The binder covers a surface of the EKC/KEOPS complex subunit TPRKB-like protein from Ditrysia that is made of helices and the loops beside them. Nothing here is measured in a laboratory: every structure and every outcome is a computed prediction.

Target: MVSTTQPKYQIIELDPDTNTKLKLYLFKNVQNVEMIRDNIIHGVWKCTGIKPGLIIDPFQVAVAANKAVLDEKRDAMVTRSVYTEILYNLSATKNISQSLLKFGIHKDMHILFCFLVTEDQDTSSEIIPKIEGEMCSMKDLSKFTSFEETKHVYKLNHLKGNERLLDLIVSKMATKAFVTH

Starting antibody Fv: VH: QVQLQESGPGLVKPSETLSLTCTVSGGSMSDYRLSWIRQPPGKGLEWIGYILLLVLKYYNPSLKSRVTISVDTAKNQFSLNLNSVTAADTAVYYCARIPNYLLLSRDDPDNETVWGQGTPVTVSS VL: DIVMTQSPLSLPVTPGEPASMSCRSSQSLVRSDGYTMLDWYLQKPGQSPQLLIYLASNRASGVSDRFSGSGSGTNFTLKISRVEAEDVGVYYCMQSLGPTITFGPGTKVDIK

The predicted pose of the binder on its target:
């Protein structure tokens, strides 16, 4: 069997010291979201499910995931799981439950999946076939983004356009440890 | 320190609804499985259900059709409704706050299950 | 559903002697992040259950170091290094892997 189809998922190399790649899948019209959510929230699956409406660019997720993997390696995570840490790092707040409620999936019909792939492990091969929905190209991510809701979540409502929005979001994510001074 | 206290009627007539409330003091509700467990006389513990993240509800399959768990965050309470009770529902009812651990920070010292005192409920004419 | 069993169901003990009991699950309780979602509770006569051991091997706050838990996967052991009169009651294991929670049937510990 020879495949000529280019993969719809995207791979992003994280910091070389981690030996880890970020693998992203975008799904729409997911019919079994509650089963997926339950396996993630109870730690049965090694992956992260993200609301695509709050993600404007794959780099946003890459920043969150890279920090999570580096902190795992350095024994410096805030949460107890690297996959929970990704959601925490996406959030501008230091509240774990609020981060999961805001960025994680609940009854969402569209899901951005994150996998952390190492030499020995890629859990996407077991999990992705169980998703009852339509796999989209990662090039379609912007079609799912709610720029107004994303600005609200990051307290950037004052912006008149979307120019430099990604840089501001990443800055808020990167500096959140120092918000209270 | 976290404390849980059950309240509600101790006697319920068959076919009616059993309603219990658990008041949580001295700690968080949102990061935990806010759970109901019961123990019939002389028998073991049976899990009824829990609510997680204040919105995710999970029930024992054998009771699912009759059970509702809800939260009132303003009062720091969560509640159990068990419909259409029979004598088989006679038990001591406990509330408990059970960690998931994925929701807790690594350094959170509040990582242990806390039980209420239990409230006996008799289903009788 | 995860089925939990305990052995023995009744355990007569002599004060000063060690005691041991087991708990078995129908499937692994090891979560993807490495936590083993197994707790032990003691229910003393007339009281609510109290946590003894969480995550298979961690002693709860205020619990005597005479109690230890071990095991991983599907087989778990609770040990009491020296039984005291206050240890009388029913010992339950509980799985909380999720989404469901299941208790074992209990091991009743009584003074011989």
């Amino acid at each position: 069997m020879v495949s000529t189809t280019q993969p719809k998922y995207q791979i992003i190399e994280l910091d070389p010291d981690t030996n880890t790649k970020l693998k992203l899948y975008l799904f729409k019209n997911v019919q079994n979201v509650e089963m997926i959510r339950d396996n993630i929230i109870h730690g049965v699956w090694k992956c992260t499910g993200i609301k695509p409406g709050l993600i404007i660019d794959p780099f946003q997720v890459a920043v969150a995931a890279n920090k999570a993997v580096l902190d795992e390696k350095r024994d410096a995570m805030v949460t107890r799981s690297v996959y929970t840490e990704i959601l925490y790092n996406l959030s501008a707040t230091k509240n774990i439950s609020q981060s999961l409620l805001k960025f994680g999936i609940h009854k969402d019909m569209h899901i951005l999946f994150c996998f952390l792939v190492t030499e020995d492990q890629d859990t996407s091969s077991e999990i992705i076939p169980k998703i009852e929905g339509e796999m989209c190209s990662m090039k379609d991510l912007s079609k799912f983004t709610s720029f107004e809701e994303t600005k609200h979540v990051y307290k950037l409502n004052h912006l008149k356009g979307n120019e430099r929005l990604l840089d501001l979001i990443v800055s808020k994510m990167a500096t959140k440890a120092f918000v209270t001074h | 320190q976290v404390q849980l206290q059950e309240s509600g009627p101790g006697l319920v007539k068959p076919s009616e609804t059993l309603s219990l409330t658990c008041t949580v003091s001295g700690g968080s509700m949102s990061d935990y499985r806010l759970s109901w467990i019961r123990q019939p006389p002389g028998k073991g513990l049976e899990w009824i259900g829990y609510i997680l993240l204040l919105v995710l509800k999970y029930y024992n399959p054998s009771l699912k059709s009759r059970v509702t768990i809800s939260v009132d965050t303003a009062k720091n309470q969560f509640s159990l409704n068990l419909n259409s009770v029979t004598a088989a529902d006679t038990a001591v009812y406990y509330c408990a706050r059970i960690p998931n651990y994925l929701l807790l920070s690594r350094d959170d010292p509040d990582n242990e299950t806390v039980w209420g005192q239990g409230t006996p409920v008799t289903v009788s004419s | 559903d995860i089925v939990m069993t305990q052995s023995p169901l009744s355990l007569p003990v002599t004060p000063g002697e060690p005691a041991s009991m087991s708990c078995r699950s129908s499937q692994s309780l090891v979560r993807s992040d490495g936590y083993t979602m197994l707790d032990w509770y003691l229910q003393k006569p007339g009281q609510s259950p109290q946590l003894l051991i969480y995550l298979a091997s961690n002693r709860a706050s205020g619990v005597s170091d005479r109690f230890s838990g071990s095991g991983s996967g599907t087989n778990f052991t609770l040990k009491i290094s020296r039984v005291e009169a206050e240890d009388v009651g029913v010992y339950y294991c509980m799985q909380s892997l999720g989404p469901t929670i299941t208790f074992g049937p209990g091991t009743k510990v009584d003074i011989k």

Numbering runs sequentially along each chain. Binder residues are marked VH or VL, and unmarked residues are the target's. Each mutant is built on, and compared with, the best design so far, called the reference.

What's the verdict on VH tyrosine 101 to tryptophan with VL serine 32 to asparagine? The tyrosine rests on Arg80, while the serine hydrogen-bonds to Gly43 and Lys46.

Result: Unfavourable, with weaker predicted binding. The tryptophan only grazes Arg80, and the asparagine keeps Lys46 but loses Gly43. Either larger side chain may fit poorly.

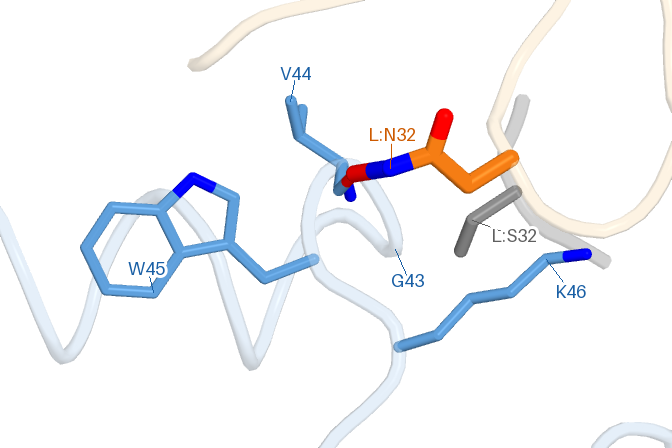
VL serine 32 to asparagine beside Gly43 through Lys46, with the old side chain gray, the new one orange and target residues blue. In every panel, a dashed line is a polar contact in that particular model; the text goes by what most predictions agree on, which may be fewer bonds.

Does VH valine 55 to glutamate with VH asparagine 111 to isoleucine bind more or less avidly? The valine, in CDR-H2, lies against His106; the asparagine skims Arg80.

Result: More avidly, by prediction, so this becomes the reference. Glutamate still packs on His106, and isoleucine stays marginal. VL Tyr35 gains a hydrogen bond to Arg80, and VH Tyr50 replaces VH Arg33 in bonding to His42. An acid may suit the neighbouring histidine, though neither mutation is tested alone.

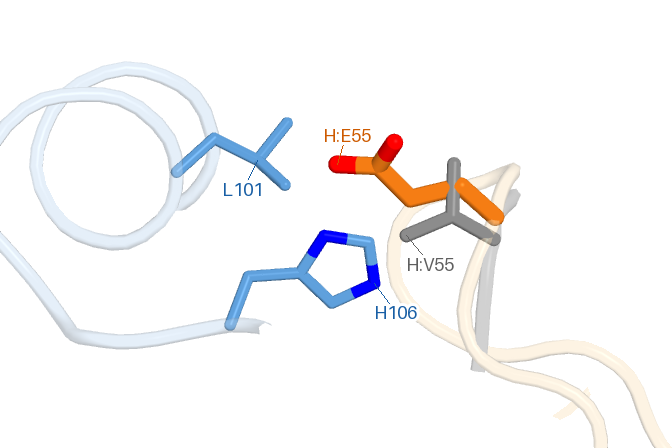
VH valine 55 to glutamate near Leu101 and His106.

What is the expected effect of VH leucine 102 to proline with VH aspartate 108 to serine? Both lie in CDR-H3, the leucine covering Ile41 and His42, the aspartate brushing Arg80.

Result: Expected to diminish binding greatly. Proline trades that packing for a backbone hydrogen bond to Thr84, the serine stays peripheral, and two hydrogen bonds to Arg80 disappear elsewhere. Proline's rigid ring may reshape the loop.

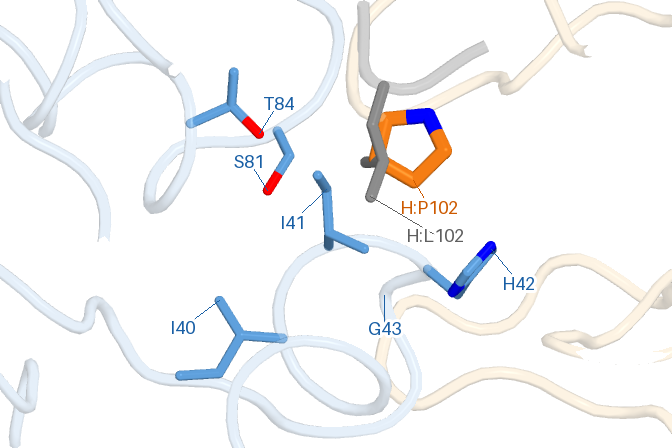
VH leucine 102 to proline among Ile40 through Gly43, Ser81 and Thr84.

What's the verdict on VH arginine 106 to tryptophan with VH aspartate 108 to threonine? The arginine forms a salt bridge with Asp75 and stretches along Met77 through Arg80, where the aspartate makes its faint contact.

Result: Strongly unfavourable for predicted binding. Tryptophan hydrogen-bonds to the backbone of Met77 and Val78 but packs only on Val78, and threonine has no steady contact. A neutral ring probably cannot replace arginine's charge and reach.

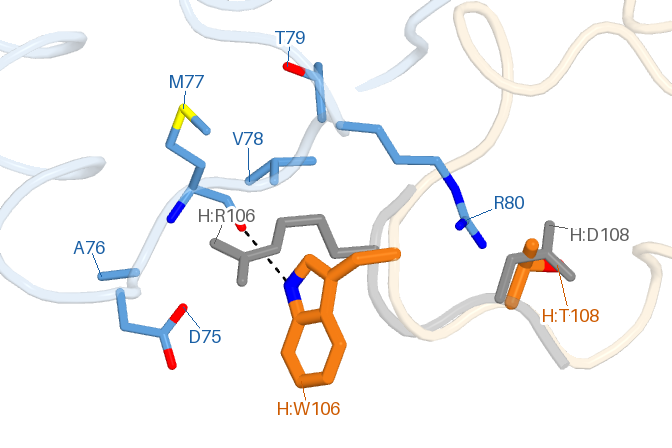
VH arginine 106 to tryptophan and aspartate 108 to threonine beside Asp75 through Arg80.

Do we get more or less avid binding from VH arginine 106 to tyrosine with VH aspartate 108 to tyrosine, starting from those same contacts?

Result: Far less avid, in the model. The complex cannot be placed reliably, so there are no new contacts to read. Losing the salt bridge is again a plausible cause, but VH Asp108 changes both times too.

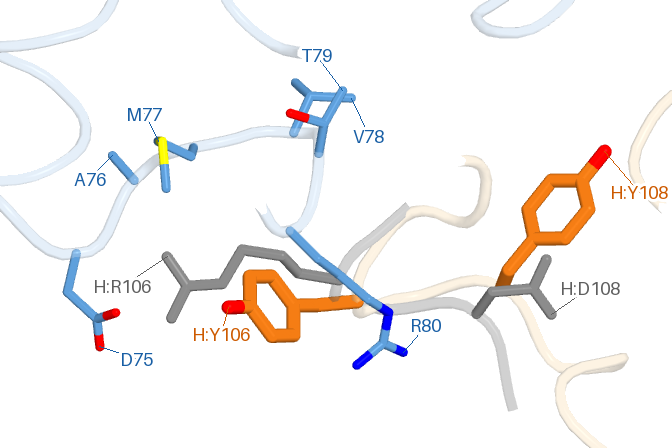
VH arginine 106 to tyrosine and aspartate 108 to tyrosine, with Asp75 through Arg80.

What should we expect from VL leucine 29 to valine with VL leucine 97 to phenylalanine? The first has no steady target contact; the second, in CDR-L3, just reaches His42.

Result: Expected to enhance binding, and both mutations are kept. The valine stays off the target, while phenylalanine packs on Val44. VL Arg31 and VL Ser32 gain hydrogen bonds to the backbone of His42 and Val44, respectively. The larger ring plausibly covers a hydrophobic spot that leucine misses.

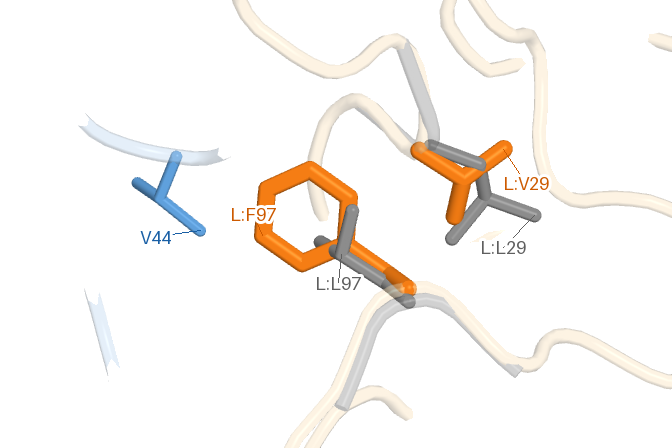
VL leucine 97 to phenylalanine and leucine 29 to valine, with Val44.

What's the verdict on VH tyrosine 58 to aspartate with VL tyrosine 35 to phenylalanine? The VH tyrosine hydrogen-bonds to Asp38 and packs on it and His42. The VL tyrosine packs on and bonds to Arg80.

Result: Unfavourable, with much weaker predicted binding. Aspartate gives up the ring's contacts and puts a negative charge beside Asp38, which probably repels it. Phenylalanine keeps the Arg80 packing but has no hydroxyl for the hydrogen bond.

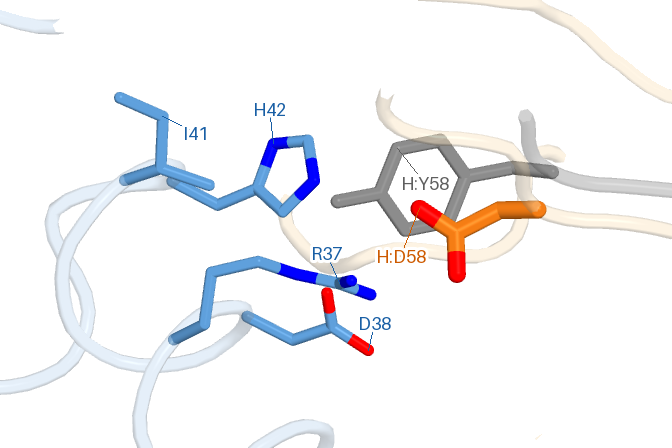
VH tyrosine 58 to aspartate near Arg37, Asp38, Ile41 and His42.

Is binding more or less avid with VH serine 30 to aspartate and VH tyrosine 50 to arginine? The serine grazes Ser97, and the tyrosine hydrogen-bonds to His42.

Result: Much less avid, as modelled. The aspartate only skims Asn95, Ser97 and Gln98, and the arginine loses the His42 bond. VH Leu53 also comes off Ile41 and Leu101, suggesting a wider disturbance of the fit.

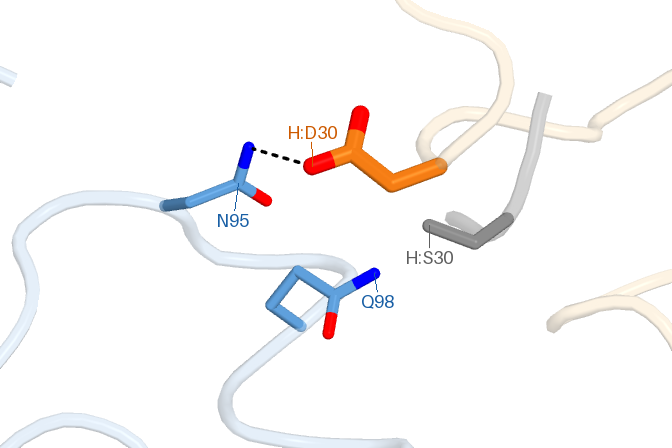
VH serine 30 to aspartate near Asn95 and Gln98, with the old binder laid onto the new pose.

What is the expected effect of VH asparagine 100 to glutamine with VL arginine 31 to asparagine? The asparagine bonds to the Ile41 backbone. The arginine, in CDR-L1, bonds to the His42 backbone and packs on His42 and Gly43.

Result: Expected to enhance binding, giving a new reference. Yet both bonds go: glutamine hardly meets the target, and VL Asn31 packs only on Gly43. Elsewhere, VL Asp33 gains a hydrogen bond to Ser81 and VH Glu55 one to His106, while other contacts lapse. The loops may settle more comfortably, but the contacts offer no clear explanation.

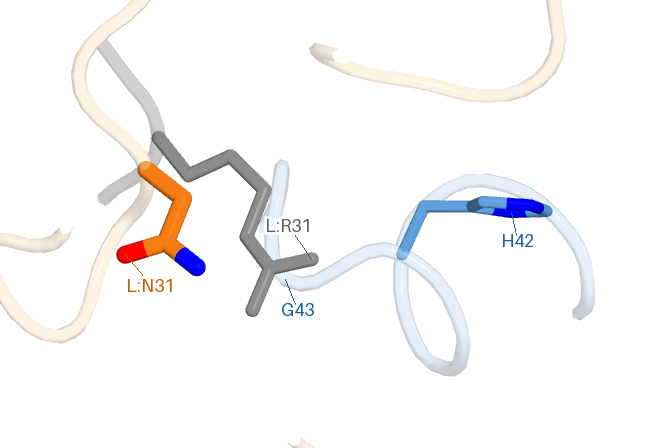
VL arginine 31 to asparagine beside His42 and Gly43.

What's the verdict on VH leucine 102 to valine with VL glycine 98 to leucine? The leucine now packs on His42 alone, and the glycine lightly touches His42 and Val44.

Result: Very unfavourable for computed binding. Valine loses the His42 packing, the new leucine finds no steady partner, and VH Glu55 loses its bond to His106. Valine, like proline, may be too short here.

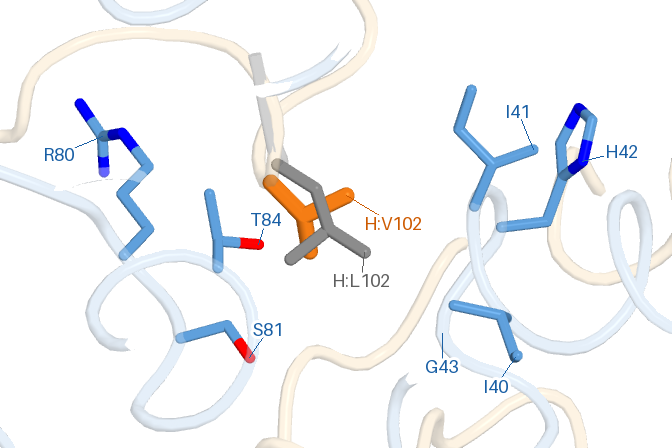
VH leucine 102 to valine among Ile40 through Gly43, Arg80, Ser81 and Thr84.

Does VH aspartate 31 to asparagine with VL glycine 98 to arginine bind more or less avidly? The aspartate hydrogen-bonds to Ser97, and the glycine sits at the edge of His42 and Val44.

Result: Less avidly, the model predicts. Asparagine keeps the Ser97 bond and arginine adds packing on Val44, so contacts do not explain the decline. CDR-L3 may need glycine's flexibility.

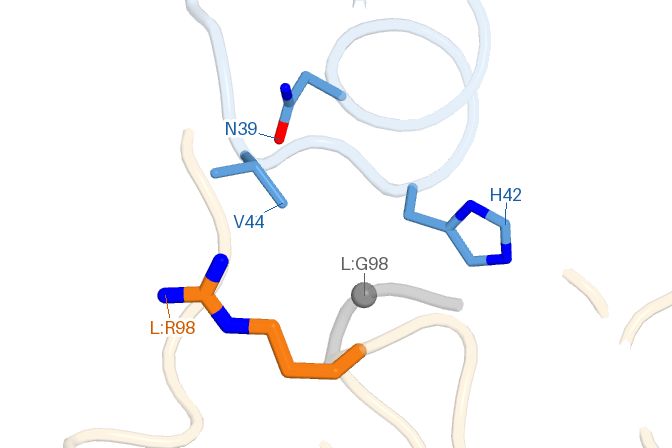
VL glycine 98 to arginine near Asn39, His42 and Val44.

What should we expect from VH glutamate 55 to leucine with VH leucine 56 to tyrosine? The glutamate packs on and bonds to His106; the leucine rests on Arg37.

Result: Expected to have little effect, so the reference stays. VH Leu55 largely lets go of His106, but the tyrosine hydrogen-bonds to it and packs on Arg37, Ile41 and His106. One residue seems to take over the other's job.

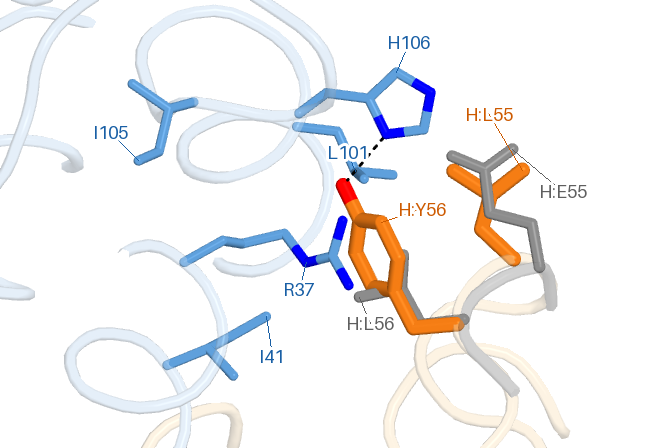
VH leucine 56 to tyrosine and glutamate 55 to leucine near Arg37, Ile41, Leu101, Ile105 and His106.

What's the verdict on VH tyrosine 58 to threonine with VL asparagine 31 to alanine? The tyrosine engages Asp38 and His42, and the asparagine lies on Gly43.

Result: Unfavourable, with a large predicted loss. Threonine scarcely reaches Asp38. Alanine keeps the Gly43 contact, but neighbouring VL Ser32 loses hydrogen bonds to Gly43 and Lys46. Since threonine is uncharged, losing the tyrosine may be costly even without repulsion.

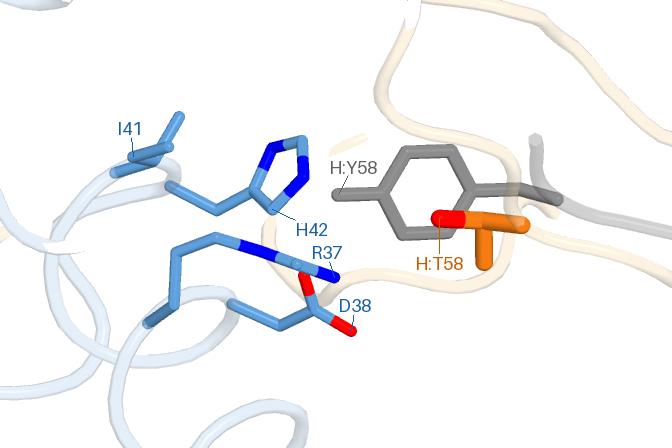
VH tyrosine 58 to threonine near Arg37, Asp38, Ile41 and His42.

Is binding more or less avid with VH leucine 102 to tyrosine and VH isoleucine 111 to lysine? The leucine packs on His42, and the isoleucine brushes Arg80.

Result: Less avid, by prediction. Tyrosine keeps His42 and adds Gly43 and Ser81, while lysine has no steady contact. Broader contact is not enough: the ring may crowd the site, or the positive charge may be unwelcome near Arg80.

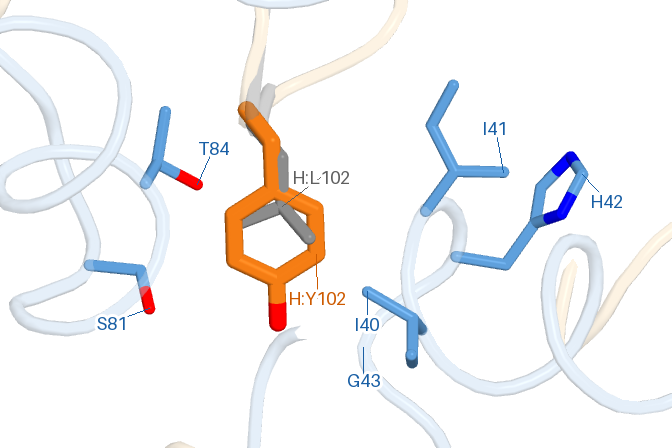
VH leucine 102 to tyrosine among Ile40 through Gly43, Ser81 and Thr84.

What is the expected effect of VH aspartate 31 to serine with VH serine 105 to glycine? The aspartate bonds to Ser97, and the serine grazes Val78, Arg80 and Ile96.

Result: Expected to leave binding about the same, so neither is kept. The new serine preserves the Ser97 bond, and glycine's backbone bonds to Arg80. The Ser97 contact apparently needs no charge.

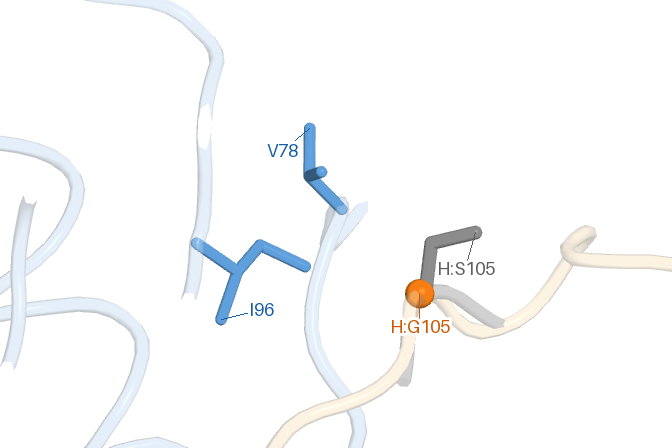
VH serine 105 to glycine near Val78 and Ile96.

The best design, predicted to bind far better than the start and with a confidently modelled interface, carries VH Glu55, Gln100 and Ile111 with VL Val29, Asn31 and Phe97.

Final design: VH: QVQLQESGPGLVKPSETLSLTCTVSGGSMSDYRLSWIRQPPGKGLEWIGYILLLELKYYNPSLKSRVTISVDTAKNQFSLNLNSVTAADTAVYYCARIPQYLLLSRDDPDIETVWGQGTPVTVSS VL: DIVMTQSPLSLPVTPGEPASMSCRSSQSVVNSDGYTMLDWYLQKPGQSPQLLIYLASNRASGVSDRFSGSGSGTNFTLKISRVEAEDVGVYYCMQSFGPTITFGPGTKVDIK

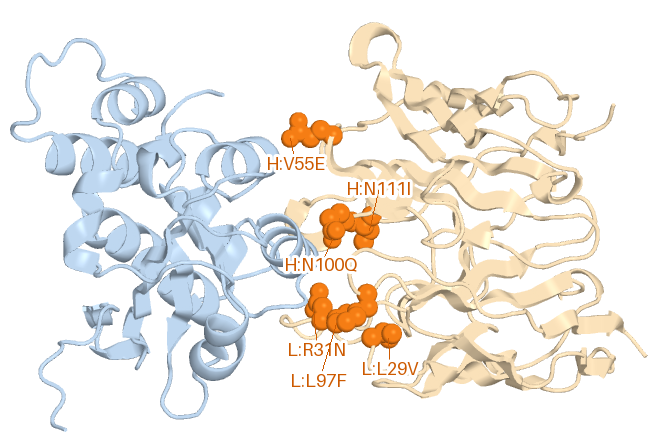
The whole final complex, target pale blue and binder pale orange, with side chains that differ from the start as orange spheres.

So what does this target want? Since the mutations come in pairs, each preference is an inference. The predictions favour a long, positive side chain at VH Arg106 for Asp75 and its loop, an aromatic hydrogen-bond donor at VH Tyr58 for Asp38 and His42, and a medium hydrophobic one at VH Leu102 against His42. They favour tyrosines at VH 50 for His42 and at VH 101 and VL 35 for Arg80, a small polar VL Ser32 for the Gly43 loop, and VL Phe97 over Val44. His106 can take its hydrogen bond from VH Glu55 or VH Tyr56, and Ser97 accepts aspartate or serine at VH 31.

They disfavour an acid facing Asp38, aromatic replacements for VH Arg106, and short side chains at VH 58 or 102. They also counsel caution about adding bulk at VL Gly98 or replacing VH Asp108, since every mutant that does so has weaker predicted binding.